# Shaping a nanobody interface on a Tlde1 domain protein

The surface that this nanobody covers is a patchwork of loops, strands and a little helix, where isoleucine, phenylalanine and histidine side chains lie beside the arginines of the chain's C-terminal end. It belongs to a Tlde1 domain-containing protein from Erwiniaceae.

Target sequence, possibly one domain of the protein: MPWIFQQSTGRLSHNQQSIEQGYSGFPPHVNRPDSQHRVNLGPIPIGEYRLGIVTSSRGPLTIVLHPSPHNIMFGRHSFRIHGDSLTKPGYASQGCINLKARTRQLMANSADRLVRVIR

Starting nanobody: EVQLVESGGGLVQPGGSLTLSCAASGSISSFDGFAWYRQAPGKKRELVAGIIPEGATSYMDSVKGRFTISRDNAKNSVYLQMNSLRAEDTAVYYCAATSQTEESFTVYWGQGTLVTVSS

Predicted structure:
Amino acid sequence: MPWIFQQSTGRLSHNQQSIEQGYSGFPPHVNRPDSQHRVNLGPIPIGEYRLGIVTSSRGPLTIVLHPSPHNIMFGRHSFRIHGDSLTKPGYASQGCINLKARTRQLMANSADRLVRVIR
Amino acid sequence: EVQLVESGGGLVQPGGSLTLSCAASGSISSFDGFAWYRQAPGKKRELVAGIIPEGATSYMDSVKGRFTISRDNAKNSVYLQMNSLRAEDTAVYYCAATSQTEESFTVYWGQGTLVTVSS
Repeated sequence: MPWIFQQSTGRLSHNQQSIEQGYSGFPPHVNRPDSQHRVNLGPIPIGEYRLGIVTSSRGPLTIVLHPSPHNIMFGRHSFRIHGDSLTKPGYASQGCINLKARTRQLMANSADRLVRVIR
Repeated sequence: EVQLVESGGGLVQPGGSLTLSCAASGSISSFDGFAWYRQAPGKKRELVAGIIPEGATSYMDSVKGRFTISRDNAKNSVYLQMNSLRAEDTAVYYCAATSQTEESFTVYWGQGTLVTVSS
């Protein structure tokens, strides 16, 4: 079953259960579907993504996201799942999905590698 | 029962213009996005331009400034205005519509229309 991230709420769900309310994008564009085209500001665009390797590029347990070639990406790239800022909570995303470490660990260990981003 | 029908392809000289049309069998407001793809012989199908219900557009780098995607909800139609055409724009062009839900990511394809740019 795919993981579901809703742009408008920041909610991550799996198997029809709400797991966490994170966020994507930079205020005031955070979690706004009508801003998804705004480079470095809007939420991660609608579409399908595949969970990739775990890195430390944006802090511990950073998970790379590989967009489907059918996604409308507006020239935006380099999407990841990573943790929030310790000093400026809510301001750590320019489009990446921000989730707590426990959730990222669940996703990294999961056999379910698809993420669907919906409005 | 979603049907997309492309038209407007043809033979055009370098520097010329064409308008492609995509008529949908139902309301285009019900989809999460529309896009034009193209496929040249021996090449992979590539995303040329996309438009979402909120009106934002997306273009591949090589067509920016030359191609314009637009939509007309009253006519249930999506258009690609192609200006300053080049030989490398020769391809079969496909209209596509996307529907994204928690349960599915579906791409509906038109039949394609051939564009040939040749002296």

Every structure and outcome here reflects a computational prediction of the interface, not a laboratory measurement. Residues are numbered sequentially along each chain, without an antibody scheme.

At the start, the binder's CDR1 and CDR2 loops present acidic side chains to target Arg119, and CDR2 also covers target His37 and Phe74. CDR3 runs along target Arg116 to Ile118 and, with the framework, surrounds target His70. Each trial makes one or two swaps in the working design, the best binder so far, and is judged against it.

## CDR1 and its neighboring loops

Trial 1 makes Asp32Tyr/Phe34Met, and carrying these swaps the nanobody is predicted to be a stronger binder than the start. Binder Asp32 forms a salt bridge with target Arg119, whereas Tyr32 rests against target Ile46. Binder residue 34 only grazes target Ile72 in either form. Elsewhere, binder Pro53 leaves target Arg119, binder Gln100 loses target Gly47, and binder Glu54 comes near the like charge of target Asp34. Covering nonpolar surface may outweigh these costs, but neither swap can be credited alone. Both enter the working design.

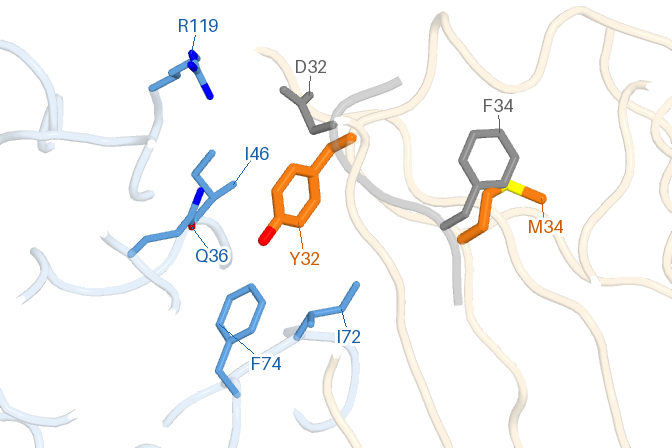
Asp32Tyr/Phe34Met near target Ile46, Ile72 and Arg119, with old side chains gray, new ones orange and target residues blue. Throughout, dashed lines are the polar contacts of just the one model drawn; only those that persist from model to model count as bonds in the text.

In trial 2, the likely effect of Glu54Asp/Phe105Lys is much weaker predicted binding. In the working design, Glu54 pairs with target Arg119, and Phe105 lies over target Gly47 and Glu48. The variant cannot be placed reliably, so its contacts are unknown. A shorter acid may fall short of the arginine, and lysine lacks a flat face to lay on the target. Neither swap is kept.

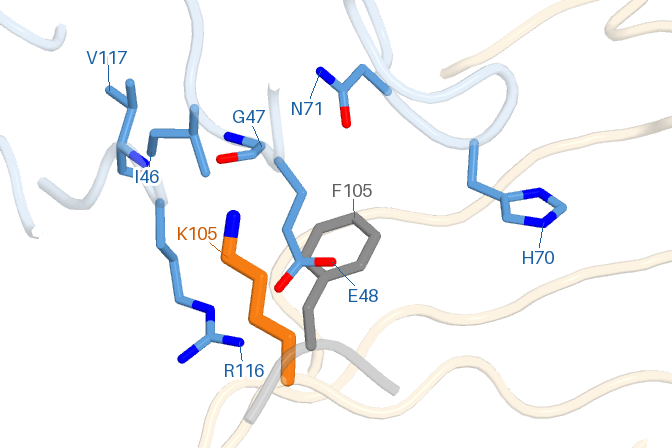
Phe105Lys, overlaid on the working design's pose, near target Gly47, Glu48 and His70.

In trial 3, the modelled grip of the Tyr32His/Ala56Gly variant neither tightens nor loosens appreciably. Binder His32 meets target Ile46 as tyrosine does, suggesting that either ring can serve. Binder Gly56 gives up most of alanine's contact with target His37, but binder Ile52 gains contact with target His37 and Asp34, perhaps compensating. The working design retains Tyr32 and Ala56.

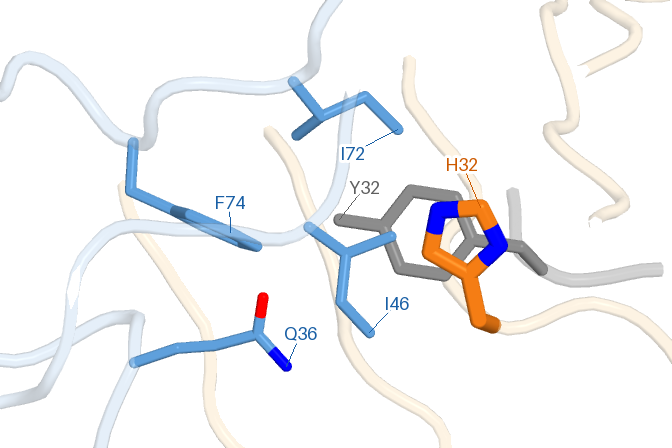
Tyr32His beside target Gln36 and Ile46.

## CDR2 and CDR3 across the target face

With Ile51Pro/Thr101Phe in place in trial 4, the nanobody is expected to bind far worse. Both original residues are peripheral: Ile51 brushes target Ile72, and Thr101 brushes target Arg116 and Ile118. No dependable complex emerges, and such light contacts do not explain the loss. Proline removes a backbone NH and could distort the base of CDR2, while phenylalanine could crowd CDR3. The pair is dropped.

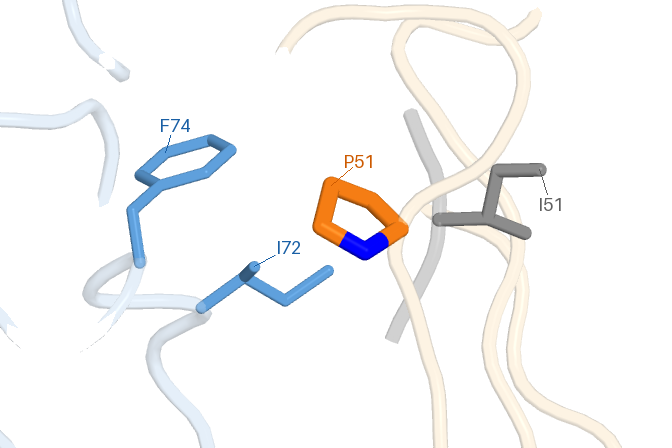
Ile51Pro near target Ile72 and Phe74.

For Phe105His, trial 5, the model expects binding to fall sharply. The binder's phenyl ring covers target Gly47 and Glu48, and with histidine there the binding arrangement becomes uncertain. Because this swap stands alone, it shows that position 105 is sensitive. Histidine is aromatic too, but probably too small or too polar for the site, and Phe105 stays.

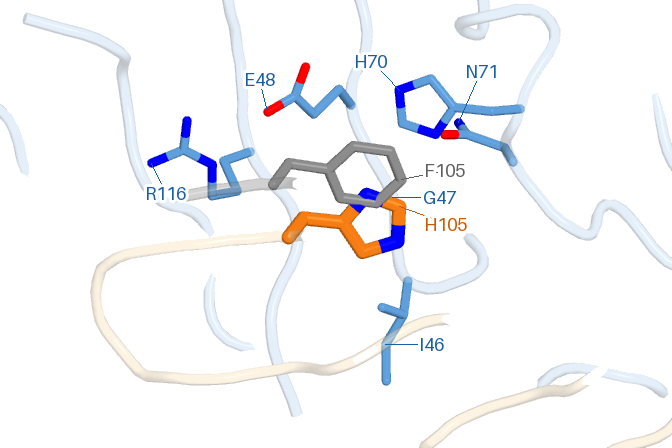
Phe105His beside target Gly47, Glu48 and His70.

With Gly50Met/Glu102Tyr, trial 6, the computed association seems to deteriorate greatly. Binder Gly50 lies just within reach of target Ile72, while binder Glu102 leans on target Ile118 and hydrogen bonds through its backbone to target Arg116. The variant has no trustworthy placement and is set aside. Methionine may not fit where glycine sits, although this trial cannot separate the two swaps.

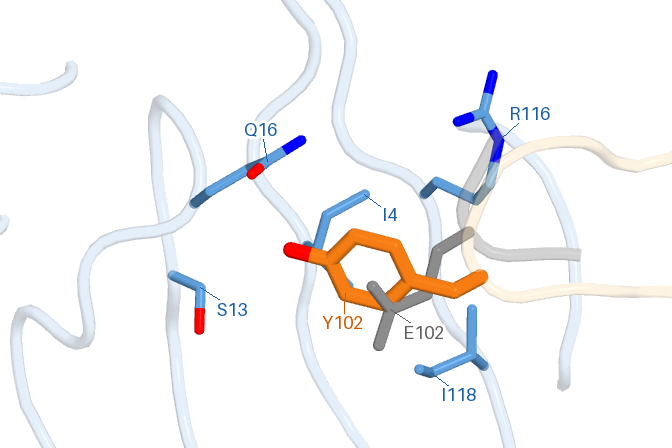
Glu102Tyr near target Ile4, Arg116 and Ile118.

Carrying Ala56Asp in trial 7, the nanobody is predicted to be a much weaker binder. The alanine methyl group sits against target His37, and the aspartate variant finds no clear docking position. A carboxylate is costly to strip of water, and here it may also be repelled by target Asp34 and the binder's own Glu54. Alanine is retained.

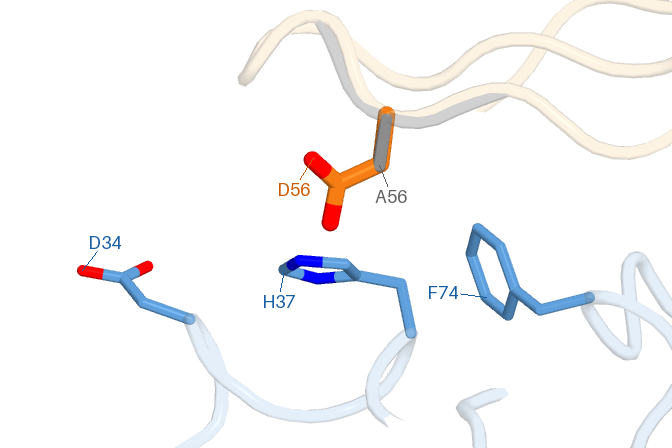
Ala56Asp, overlaid on the working design's pose, near target Asp34, His37 and Phe74.

In trial 8, the likely effect of Glu102Asp is that modelled binding gets weaker. The swap keeps the charge but removes a methylene from the side chain that meets target Ile118. The new contacts are unresolved, so the explanation is an inference: aspartate may offer too little nonpolar reach, or disfavor the backbone shape that bonds to target Arg116. The swap is not adopted.

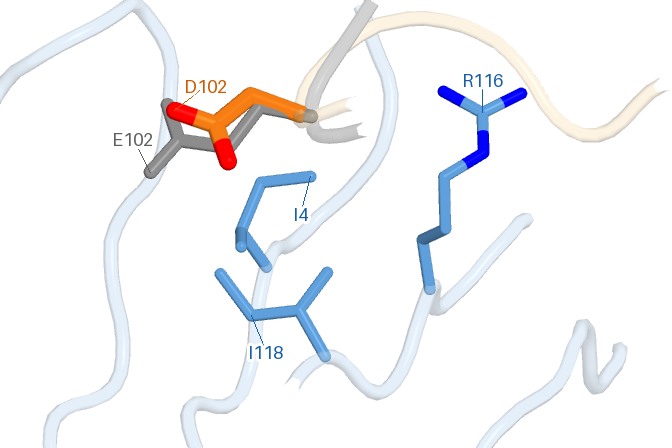
Glu102Asp beside target Ile4, Arg116 and Ile118.

In trial 9, the predicted grip of the Thr101Gln/Ser104Tyr variant loosens markedly. Both original side chains only skim target Arg116, with Thr101 also near target Ile118, and the variant yields no convincing complex. The contacts leave the result unexplained, though these small residues may help CDR3 hold its shape. Both stay as they are.

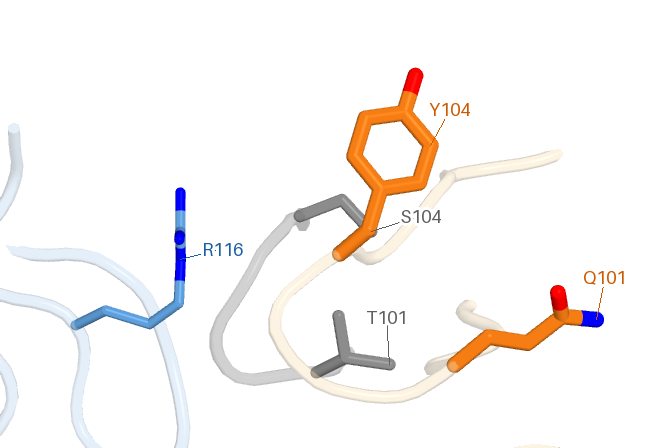
Thr101Gln/Ser104Tyr, overlaid on the working design's pose, beside target Arg116.

With Ile52Thr/Glu54Gly in place in trial 10, the nanobody is expected to bind much worse. Binder Ile52 makes hydrophobic contact with target Phe74, and binder Glu54 forms a salt bridge with target Arg119. Threonine offers less nonpolar surface, and glycine cannot form the bridge. Any relief of repulsion from target Asp34 is apparently insufficient, and the variant, whose position is uncertain, is discarded.

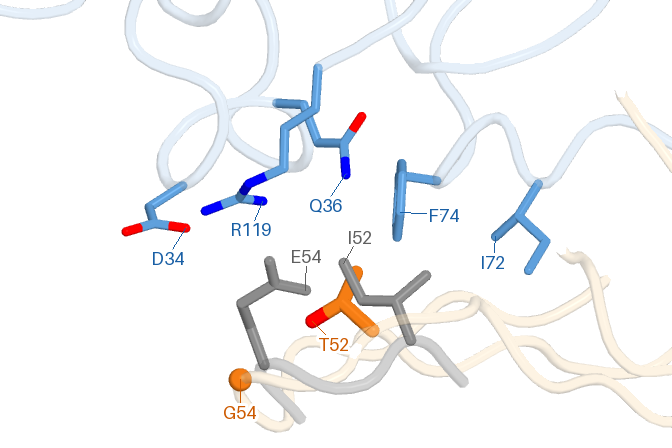
Ile52Thr/Glu54Gly near target Asp34, Phe74 and Arg119.

## The CDR3 ring and its surroundings

For Phe105Tyr, trial 11, the model expects binding to fall. Tyrosine preserves the ring that lies over target Gly47 and Glu48 and adds only a hydroxyl, yet the complex is no longer well defined. The loss is milder than with histidine, which suggests that the ring's shape is useful but a polar tip is poorly accommodated. The working design is unchanged.

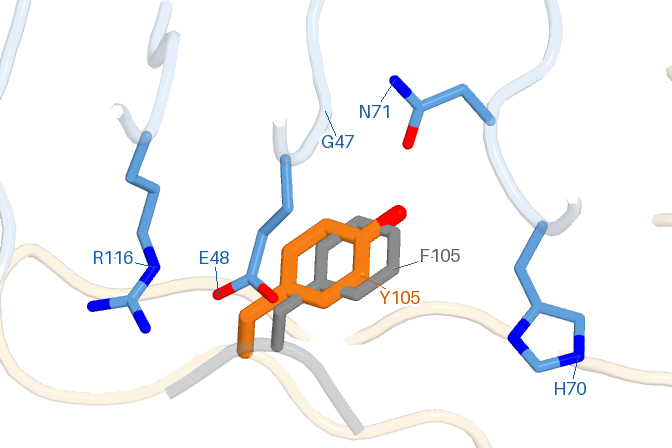
Phe105Tyr near target Gly47, Glu48 and Asn71.

With Phe105Val, trial 12, the computed association seems to deteriorate severely. Valine is nonpolar, but its short, branched side chain probably cannot span target Gly47 and Glu48 as the ring does. The variant gives no reliable geometry and is rejected. Taken together, histidine, tyrosine and valine imply that this site favors both a broad face and a nonpolar one.

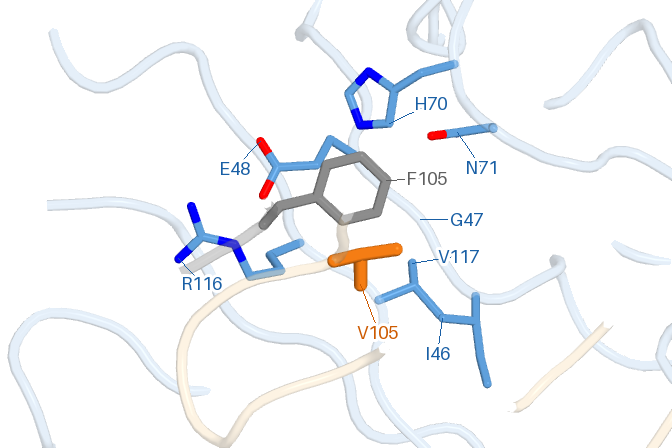
Phe105Val beside target Gly47, Glu48 and His70.

Carrying Thr101Asp/Phe105His in trial 13, the nanobody is predicted to be a far weaker binder. It loses the phenyl ring over target Gly47 and Glu48, and cannot be positioned with certainty. An acid at binder position 101 might in principle attract nearby target Arg116, but it does not rescue a histidine swap that is already damaging alone. Neither is carried forward.

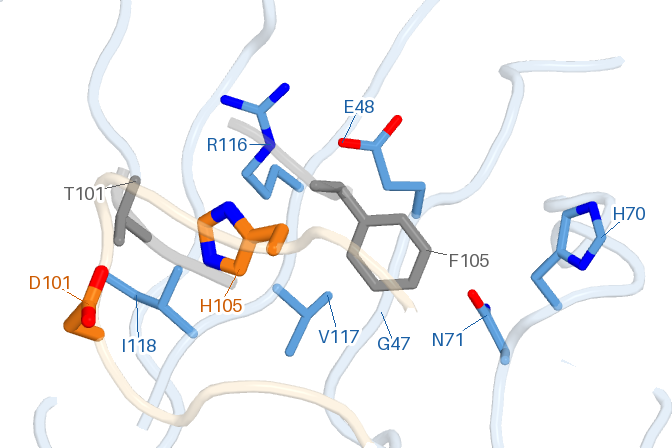
Thr101Asp/Phe105His near target Gly47, Glu48, Arg116 and Ile118.

## Around the target's Phe74 loop and C-terminal strand

In trial 14, the likely effect of Ser58Asp/Glu103Asp is weaker predicted binding. Binder Ser58 nestles against target Phe74 and hydrogen bonds to its backbone, whereas binder Glu103 hardly reaches target Arg116. Charged aspartate cannot donate a hydrogen bond as serine can, which may matter, but the variant's contacts are undetermined and either swap could contribute. Both are left behind.

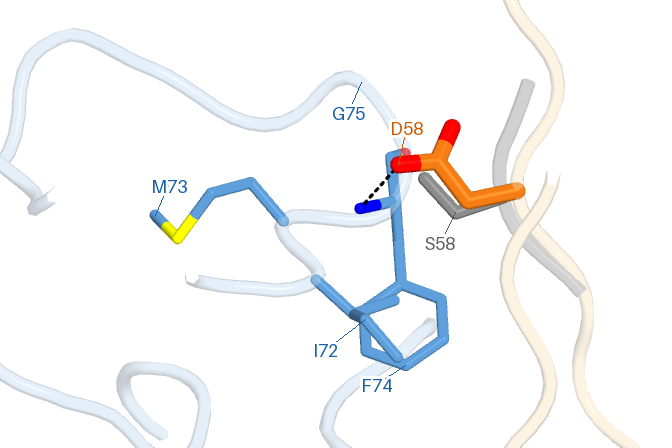
Ser58Asp beside target Met73, Phe74 and Gly75.

In trial 15, the modelled grip of the Gln100Ile variant tightens greatly. Binder Gln100 hydrogen bonds to the backbone of target Val117 and touches target Ile118. Isoleucine instead settles against target Ile46, Gly47 and Arg116, while binder Phe105 loses its contact with Gly47. This single swap accounts for the gain, probably because burying a branched hydrocarbon is worth more here than a hydrogen bond that water could also supply. Ile100 joins the working design.

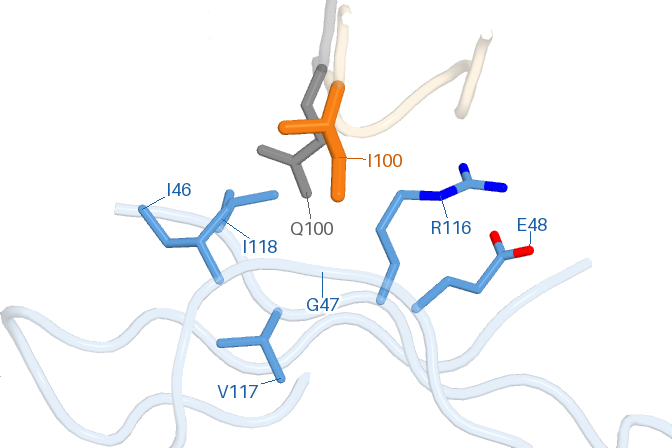
Gln100Ile among target Ile46, Gly47, Arg116 and Val117.

With Ile52Asn/Glu103Asp in place in trial 16, the nanobody is expected to bind far worse than the updated working design. Asparagine puts a polar amide where binder Ile52 meets target Phe74, while the shortened Glu103 has only a glancing contact with target Arg116 to lose. No credible arrangement results, and the pair is dropped. As in trial 10, lost hydrophobic contact is a plausible cause, but position 52 is not changed alone in either.

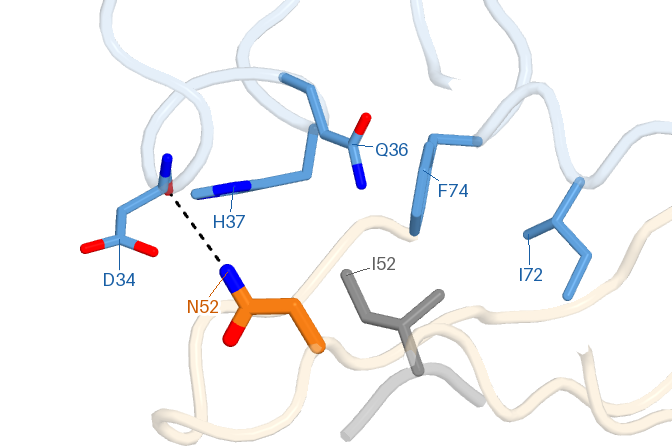
Ile52Asn near target His37, Ile72 and Phe74.

For Tyr32Lys/Ser58Arg, trial 17, the model expects binding to fall steeply. Binder Tyr32 now hydrogen bonds to target Gln36 as well as covering target Ile46, and binder Ser58 holds the backbone of target Phe74. The variant's orientation is unclear. Lysine may be repelled by target Arg119, and arginine may be too long for the serine's place. Neither swap is retained.

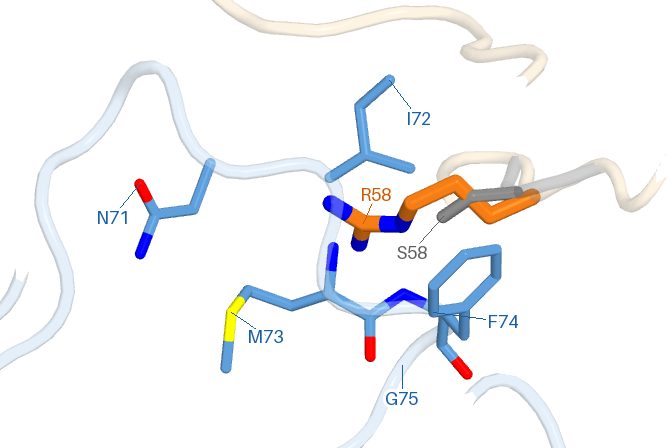
Ser58Arg, overlaid on the working design's pose, beside target Met73, Phe74 and Gly75.

With Pro53Asp/Glu102Tyr, trial 18, the computed association seems to improve. Binder Pro53 has no persistent target contact, whereas Asp53 forms a salt bridge with target Arg119. Binder Tyr102 keeps glutamate's contacts with target Ile4 and Ile118 and its backbone hydrogen bond to target Arg116, and a ring may suit those isoleucines better than a charge. Binder Tyr32 also gains contact with target Arg119, binder Phe105 reaches target Arg116, and binder Glu54 no longer sits close to target Asp34.

Both swaps enter the working design, and the credit cannot be divided. Tyr102 is tolerated here, which points toward Gly50Met as the problem in trial 6, although the surrounding sequence differs.

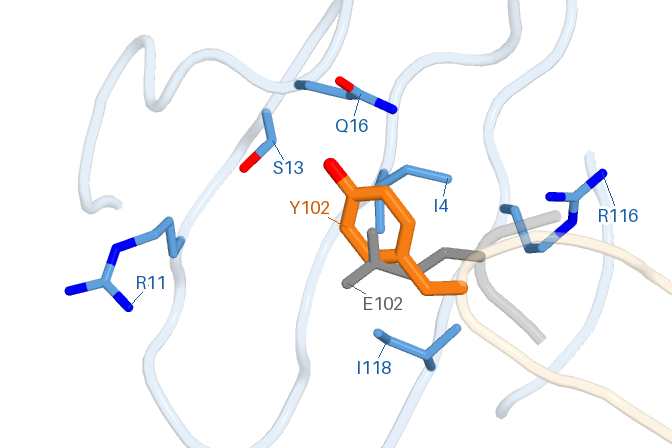
Glu102Tyr beside target Ile4, Ser13, Arg116 and Ile118.

Carrying Ser58Ala/Ser104Asp in trial 19, the nanobody is predicted to be a much weaker binder. Binder Ala58 still touches target Phe74 but has no hydroxyl to bond with its backbone. Binder Asp104, like serine, scarcely meets target Arg116 and gains no salt bridge, while binder Glu54 again approaches target Asp34. The missing hydrogen bond is the most visible explanation, though an effect of Asp104 on CDR3 cannot be excluded. Both serines stay.

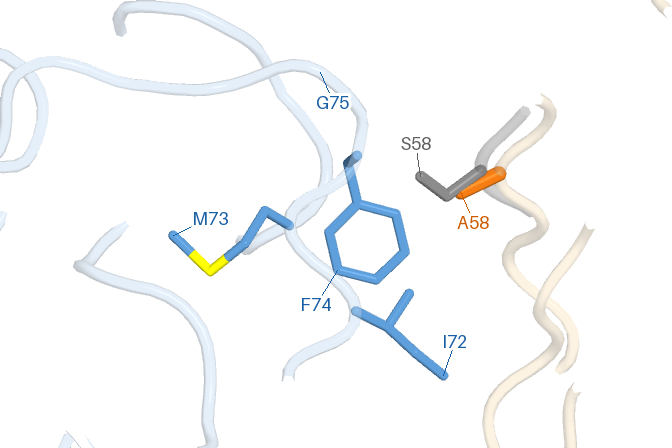
Ser58Ala beside target Met73, Phe74 and Gly75.

## The whole interface

The best design overall is that of trial 18, which carries Asp32Tyr/Phe34Met/Pro53Asp/Gln100Ile/Glu102Tyr. It is predicted to bind far better than the start, and its interface is modelled with confidence.

Final nanobody: EVQLVESGGGLVQPGGSLTLSCAASGSISSFYGMAWYRQAPGKKRELVAGIIDEGATSYMDSVKGRFTISRDNAKNSVYLQMNSLRAEDTAVYYCAATSITYESFTVYWGQGTLVTVSS

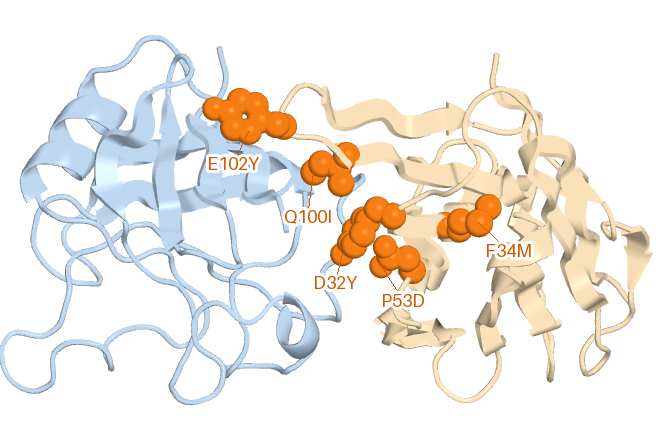
The final complex, with the target pale blue, the binder pale orange and side chains that differ from the start as orange spheres.

The predictions favor a nonpolar center in CDR3: isoleucine at binder position 100 against target Ile46 and Arg116, and phenylalanine at 105 over target Gly47, Glu48 and His70. Single swaps support both. Paired swaps suggest a ring at binder position 32 for target Ile46, tyrosine at 102 for target Ile4 and Ile118, and acids at 53 and 54 for target Arg119. Target Phe74 appears to suit a hydrophobic residue at binder position 52 and a small hydrogen bonding serine at 58. Binder Tyr37, Val107 and Trp109 flank target His70 but remain untested.

The predictions disfavor smaller or more polar residues at binder position 105 and aspartate at 56 or 102. Less directly, they warn against polar residues at 52, loss of the serine at 58, bulk at 50 and proline at 51. Binder positions 101 and 104 also deserve caution: they make little contact with the target, yet every pair of swaps involving them is predicted to weaken binding greatly.